# A minibinder at the surface of PatD

Our target is PatD, a heterocyst frequency control protein from Planktothricoides, or possibly one domain of it. The site is a largely helical surface with an adjoining loop, and we approach it with a minibinder of 68 residues. Every structure and every effect on binding here is computed, not measured.

Here is the target: MSEIHYPQYLSFQQSLEEIHNTIAQFNSQSELNQTALLAALSQVQELFKQEILTINLDELPKERISLVQSYRTEMHKHLSLLTTDVMFFQTARQPTTKQQRLAQISDRLGILIRYCDVLLE

And here is the starting binder: DEDEKDELIDKIDDIFEAIRQRILREFDRARARNPGNDEDIEEDLDLFVFYVRIFQYLIKIVYRILNR

Folding the sequences together gives this model.
């Protein structure tokens, strides 16, 4: 039985969690550093492309490869949708609308964090 | 006034957000009907992201026109 651990999933999850916690701390009514948030979201998407999509799965058992590929595909889809979440956040003008779009970003980060939980078990 | 411009932009944005959510639901239904067709779905999703970027640009133009 192979004990193959991919620390890249943990690093990715931790990066998502830092952003997710930052959003939660601002409690929707505090001023959010939008430039820093957008940079962090862009960085986590680049991390996925450089470190997660490039992981060689050949050493895994066949049944594990299918599971990992399925979850990796779902994460890639959600990262593309995260890009559109961010675009709608950037175009919103009223504070209540920006708050709604920020909640959408937060919800999607939660989905991605949960997918990482599965892959790390 | 400035508040009215912001409200108009956000109403347009809300309409496009509703369209985005409907398209996302259609993607989920298409994937459920054709498991393993992920490459076509990813290509359609990339095209959708491109259209959302065009919409973002158009909103910026509308806002600049309103501020003349």
């Amino acid at each position: 039985m192979s004990e193959i651990h991919y620390p890249q999933y943990l690093s990715f999850q931790q990066s998502l969690e830092e952003i997710h916690n930052t959003i939660a701390q601002f409690n929707s009514q505090s001023e959010l550093n939008q430039t820093a948030l957008l940079a962090a979201l862009s960085q986590v998407q680049e991390l996925f492309k450089q470190e997660i999509l490039t992981i060689n799965l050949d050493e895994l058992p066949k049944e594990r490869i299918s599971l990992v590929q399925s979850y990796r595909t779902e994460m890639h889809k959600h990262l593309s949708l995260l890009t559109t979440d961010v675009m709608f956040f950037q175009t919103a003008r009223q504070p209540t609308t920006k708050q709604q779009r920020l909640a959408q970003i937060s919800d999607r980060l939660g989905i991605l964090i949960r997918y990482c939980d599965v892959l790390l078990e | 006034d400035e508040d009215e411009k912001d409200e108009l932009i956000d109403k347009i944005d809300d309409i496009f957000e509703a369209i985005r959510q409907r398209i996302l639901r259609e993607f989920d239904r298409a994937r459920a009907r054709n498991p393993g067709n992920d490459e076509d779905i990813e290509e359609d999703l990339d095209l959708f992201v491109f259209y959302v970027r065009i919409f973002q640009y158009l909103i910026k133009i509308v806002y600049r026109i309103l501020n003349r």

Each mutant is built on, and compared with, the best design so far, which I call the template.

## Around the target's Phe88 and its neighbouring loop

We begin with glutamate in place of Asp13, alanine in place of Phe55 and leucine in place of Gln56, and I'd call this a predicted loser for binding. In the template, Asp13 on the first helix pairs with the target's Arg101. On the second, Phe55 rests against the target's Phe88 and Gln56 hydrogen-bonds to its Gln90. The mutant has no reliable pose, so we cannot tell which change matters.

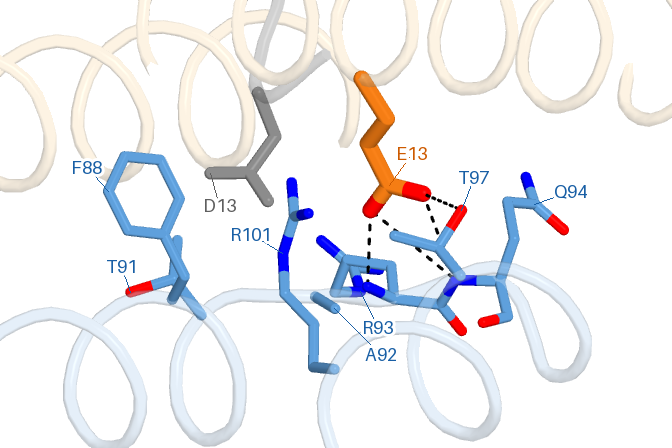
Glutamate in place of Asp13 near the target's Phe88, Thr91 and Arg101, with the old side chain gray, the new one orange and target residues blue. Here and below, any dashes link polar atoms that lie close in one sampled model; some don't hold up in repeat predictions, and the text doesn't count them.

Histidine in place of Asp13, with serine in place of Gln56, is probably indistinguishable from the template in predicted binding. Histidine gives up the salt bridge but keeps a hydrogen bond to the target's Thr91, and serine still touches its Met87. The binder's Glu17 now pairs with Arg101, perhaps compensating.

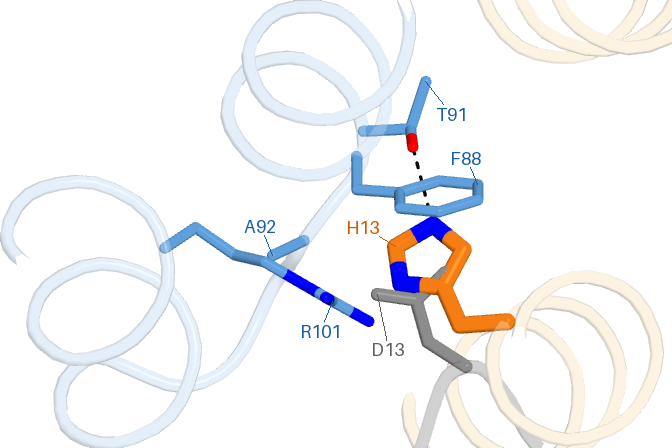
Histidine in place of Asp13, with the target's Phe88, Thr91, Ala92 and Arg101.

Carrying glutamine in place of Asp6 and isoleucine in place of Val52, the binder is expected to attach far less firmly. Asp6 lies against the target's Arg93, and Val52 against its Thr84, Met87 and Phe88. Lost charge or added bulk could be responsible, but the placement is too uncertain to say.

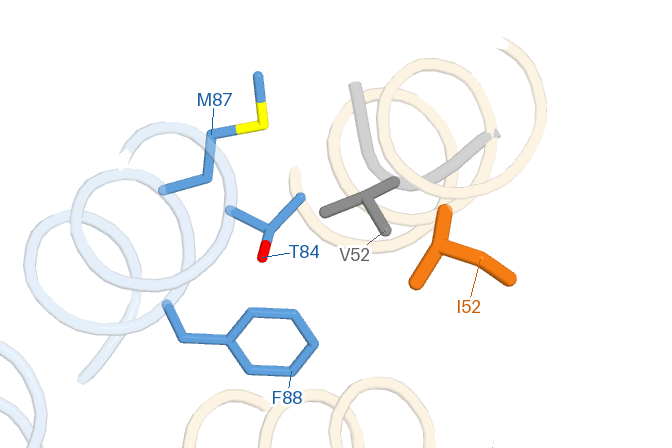
Isoleucine in place of Val52, laid onto the earlier pose beside the target's Thr84, Met87 and Phe88.

## Along the target's helix from Thr73

Should the binder carry asparagine in place of both Arg20 and Asp28, its predicted affinity falls. These first-helix residues form salt bridges with the target's Asp85 and Lys77, respectively. Neutral asparagine can replace neither, which may be why no clear pose emerges.

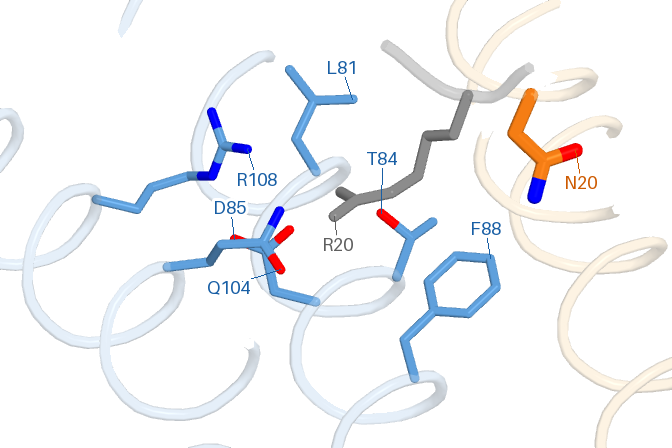
Asparagine in place of Arg20, near the target's Thr84, Asp85 and Phe88.

Next come aspartate in place of Leu24, threonine in place of Phe48 and glutamine in place of Tyr63, which I'd call a loser in the predictions. The originals cover the target's Leu81, Thr84 and Arg93, in that order. Smaller, more polar side chains plausibly cover them poorly, though we have no dependable pose to check.

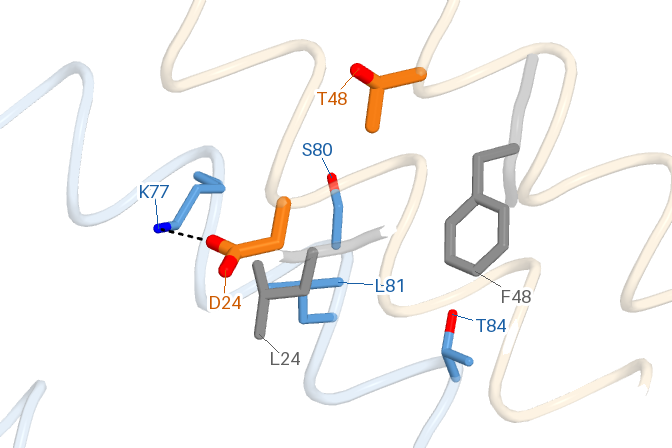
Aspartate in place of Leu24 and threonine in place of Phe48, near the target's Leu81 and Thr84.

I flag proline in place of Asp6, with glutamate in place of Asp28, as probably far looser in the model. Proline may disturb the first helix beside the target's Arg93, while glutamate lengthens the partner of its Lys77. The binder's position is left unresolved.

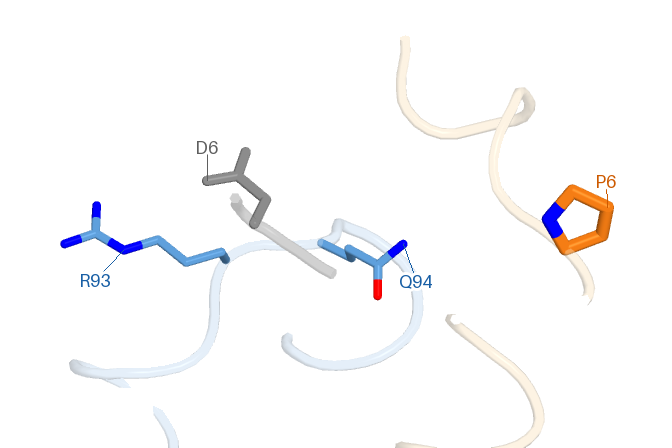
Proline in place of Asp6, laid onto the earlier pose by the target's Arg93 and Gln94.

With tyrosine in place of Phe16, valine in place of Asp46 and isoleucine in place of Arg53, the binder is predicted to hold less firmly. Phe16 meets the target's Phe88, Arg53 meets its Met87, and Asp46 only grazes its Ser80. Without a trustworthy pose, the cause stays open.

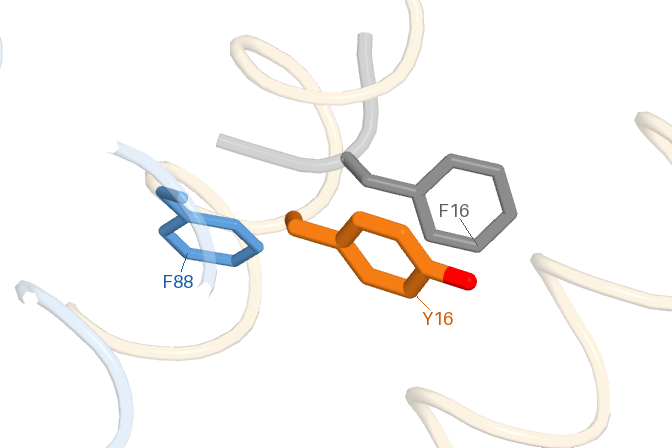
Tyrosine in place of Phe16, beside the target's Phe88.

Put glutamate in place of both Arg20 and Asp38, and valine in place of Tyr63, and computed affinity falls sharply. Asp38, in the binder's loop, touches the target's Thr73, and Tyr63 its Arg93. No pose is convincing, but an acid where Arg20 meets the target's Asp85 could turn attraction into repulsion.

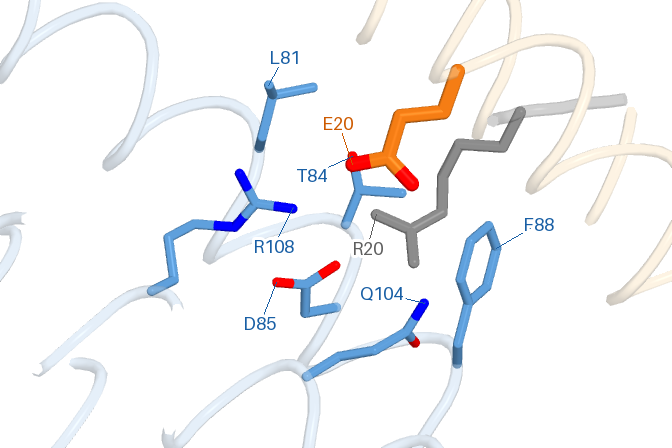
Glutamate in place of Arg20, near the target's Thr84, Asp85 and Arg108.

## The target's loop and the binder's second helix

I'd call glutamine in place of Asp10, with lysine in place of Arg53, a predicted loser. Asp10, on the first helix, hydrogen-bonds to the target's Thr97 and to the backbone of its Arg93 and Gln94. A longer, neutral amide may fit that loop poorly, though lysine also alters the residue facing the target's Met87, and the pose is uncertain.

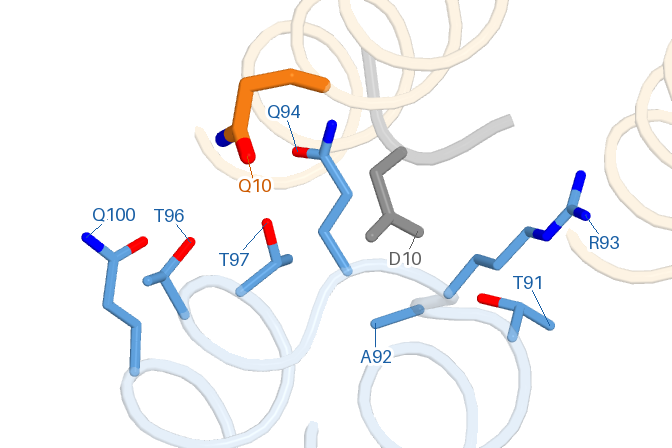
Glutamine in place of Asp10, near the target's Arg93, Gln94 and Thr97.

Glutamine in place of Asp10 returns with proline in place of Leu45 and isoleucine in place of Val49, and the model flags this as probably looser. Leu45 covers the target's Lys77, Ser80 and Leu81, and Val49 its Ser80 and Thr84. Proline could distort the second helix, but the mutant never settles into a credible position.

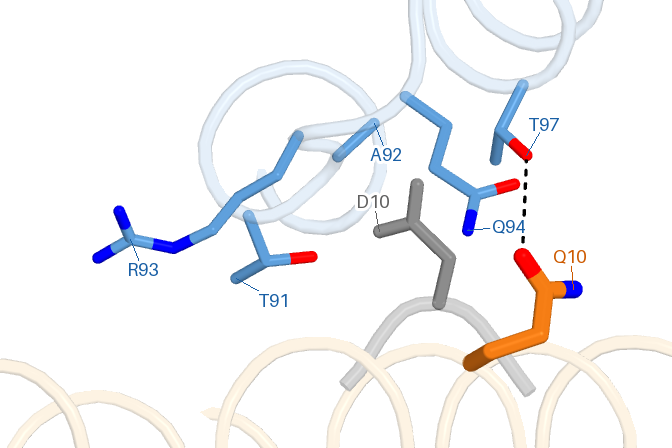
Glutamine in place of Asp10, with the target's Thr91 through Gln94 and Thr97.

Carrying valine in place of Leu24 and glutamate in place of Val49, the binder is predicted to attach far more firmly. Valine keeps the nonpolar contact with the target's Leu81. Glutamate trades packing for hydrogen bonds to the target's His76 and Ser80, polar partners that suit a carboxylate. The pose shifts, and the binder's Asp10 loses its bonds to the loop backbone. We cannot divide the credit, and both mutations enter the template.

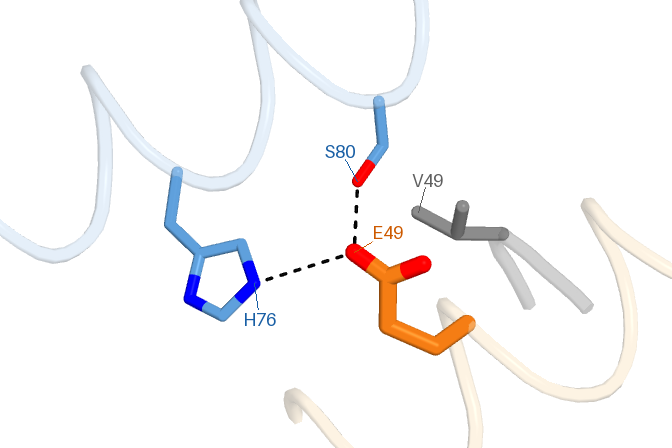
Glutamate in place of Val49 by the target's His76 and Ser80, with the old binder laid onto the new pose.

Should this template carry glycine in place of Asp13, alanine in place of Asp46 and leucine in place of Val52, its expected affinity rises. Val52 only brushes the target in the shifted pose, whereas leucine settles against its Ser80 and Leu81, plausibly filling a gap. Glycine surrenders the salt bridge to the target's Arg101, and position 46 has no steady contact either way. The binder's Asp10 also regains the loop backbone. All three mutations go forward.

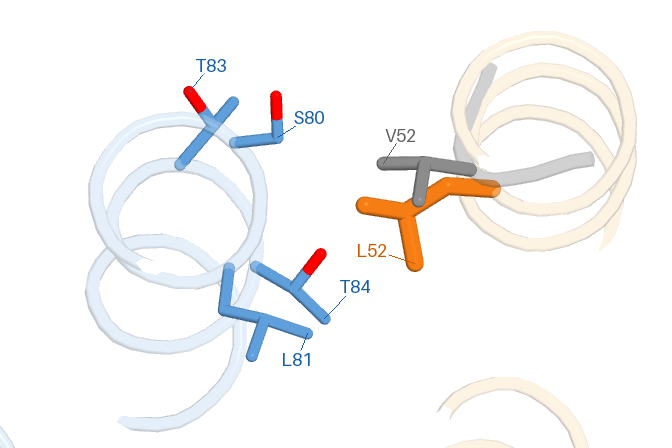
Leucine in place of Val52, among the target's Ser80, Leu81, Thr83 and Thr84.

## Beside the target's Lys77 and Leu81

I'd call aspartate in place of Glu26, with leucine in place of Phe48, a loser for predicted binding. Position 26 stays clear of the target. The ring of Phe48 spans the target's Lys77 and Leu81, but leucine reaches only Lys77.

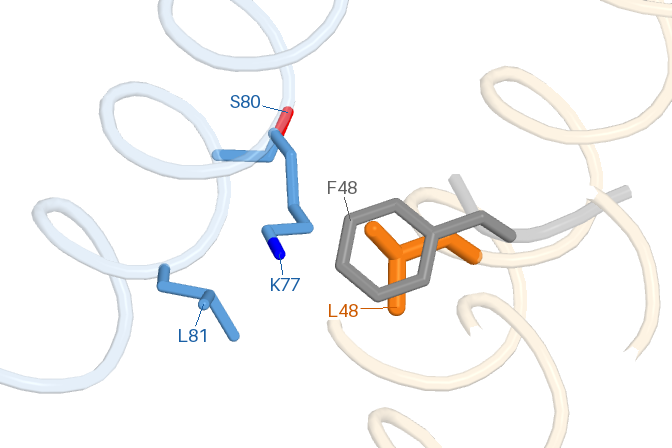
Leucine in place of Phe48, with the target's Lys77, Ser80 and Leu81.

Glutamine in place of Glu42, again with leucine in place of Phe48, comes out as probably looser in the model. Position 42 makes no lasting contact, and leucine again misses the target's Leu81, although the binder's Arg31 gains bonds to its Ser70. The repetition suggests that the ring matters, but it is never changed alone.

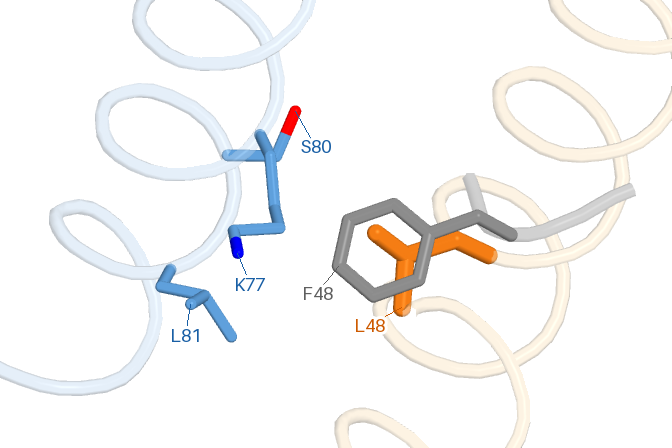
Leucine in place of Phe48 in this mutant, beside the target's Lys77, Ser80 and Leu81.

## Between the target's Thr84 and Arg101

Carrying tyrosine in place of Phe16, valine in place of Phe27 and asparagine in place of Gln56, the binder is expected to hold far less firmly. Tyrosine still meets the target's Phe88, and asparagine keeps a hydrogen bond to its Thr84. Valine, however, loses Phe27's contact with the target's Lys77, and the binder's Arg20 and Phe55 shed some packing. Thinner coverage may explain the drop.

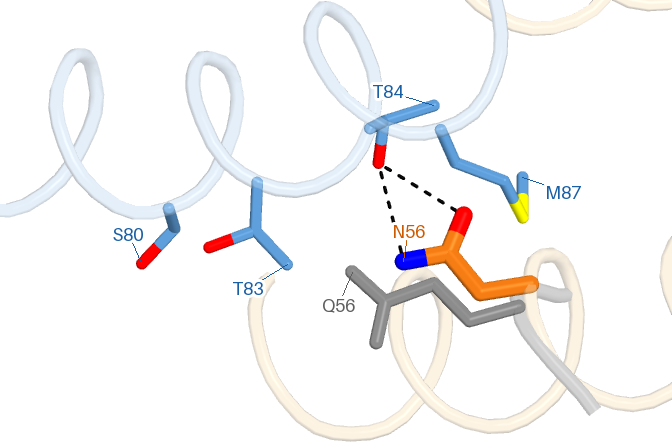
Asparagine in place of Gln56, near the target's Thr84 and Met87.

Should the binder carry glutamate in place of Asp3 and leucine in place of both Glu17 and Lys60, its computed affinity holds about steady. Position 3 stays off the interface, and position 60 still touches the target's Met87. Leu17 loses a hydrogen bond to the target's Gln104 but packs against its Phe88 and Arg101, perhaps an even trade. We keep the template.

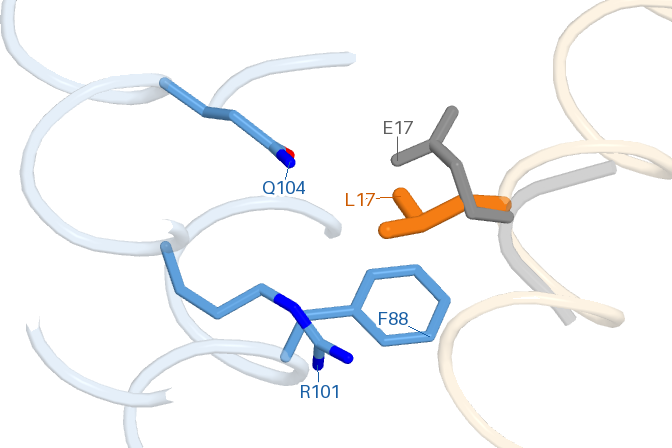
Leucine in place of Glu17, with the target's Phe88, Arg101 and Gln104.

I'd call arginine in place of Asp10, histidine in place of Arg20 and serine in place of Gly36 a heavy predicted loser. Arg10 merely skims the target's Gln94, giving up the hydrogen bonds to the loop. His20 keeps its packing but loses the salt bridge to the target's Asp85. Position 36, in the binder's loop, has no steady contact, so I suspect the lost polar anchors.

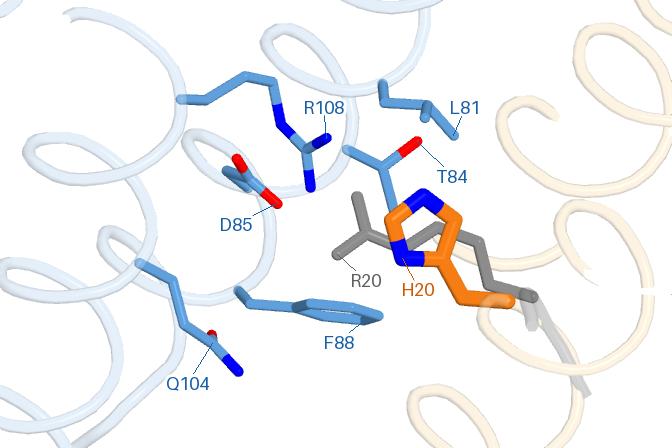
Histidine in place of Arg20, near the target's Leu81, Thr84, Asp85 and Phe88.

I flag tyrosine in place of Arg20, with isoleucine in place of Leu45, as probably looser in predicted binding. Isoleucine touches the target's Thr73 and His76, just as leucine does. Tyrosine preserves the packing but offers the target's Asp85 only a neutral hydrogen bond, which may be a poor substitute for arginine's charge.

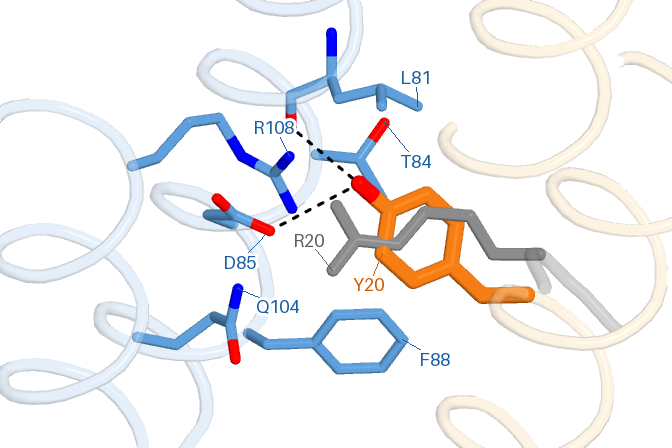
Tyrosine in place of Arg20, near the target's Leu81, Thr84, Asp85 and Phe88.

## What this surface asks of a binder

The best design carries Gly13, Val24, Ala46, Glu49 and Leu52. It is predicted to bind far better than the start, with a confidently modelled interface.

Its sequence is: DEDEKDELIDKIGDIFEAIRQRIVREFDRARARNPGNDEDIEEDLALFEFYLRIFQYLIKIVYRILNR

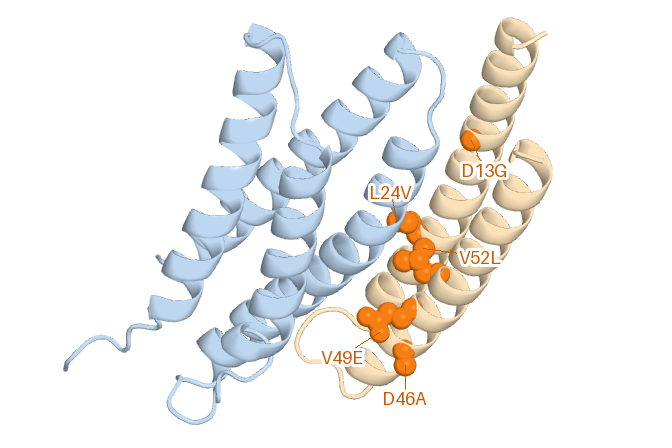
The final complex, with the target pale blue, the binder pale orange and side chains that differ from the start as orange spheres.

Remember that mutations always arrive together, so each preference is an inference. The predictions favor polar anchors on the binder: Asp10 at the target's loop, Arg20 opposite its Asp85, and Glu49 facing its His76 and Ser80. Around them they favor nonpolar cover, with the binder's Val24, Phe48 and Leu52 on the target's Leu81, Phe27 on its Lys77, and Phe16 and Phe55 on its Phe88. Binder positions 13, 17 and 60 appear more forgiving.

The predictions argue against removing the binder's charge at 10 or 20, shrinking its rings at 27 or 48, and putting proline into its helices.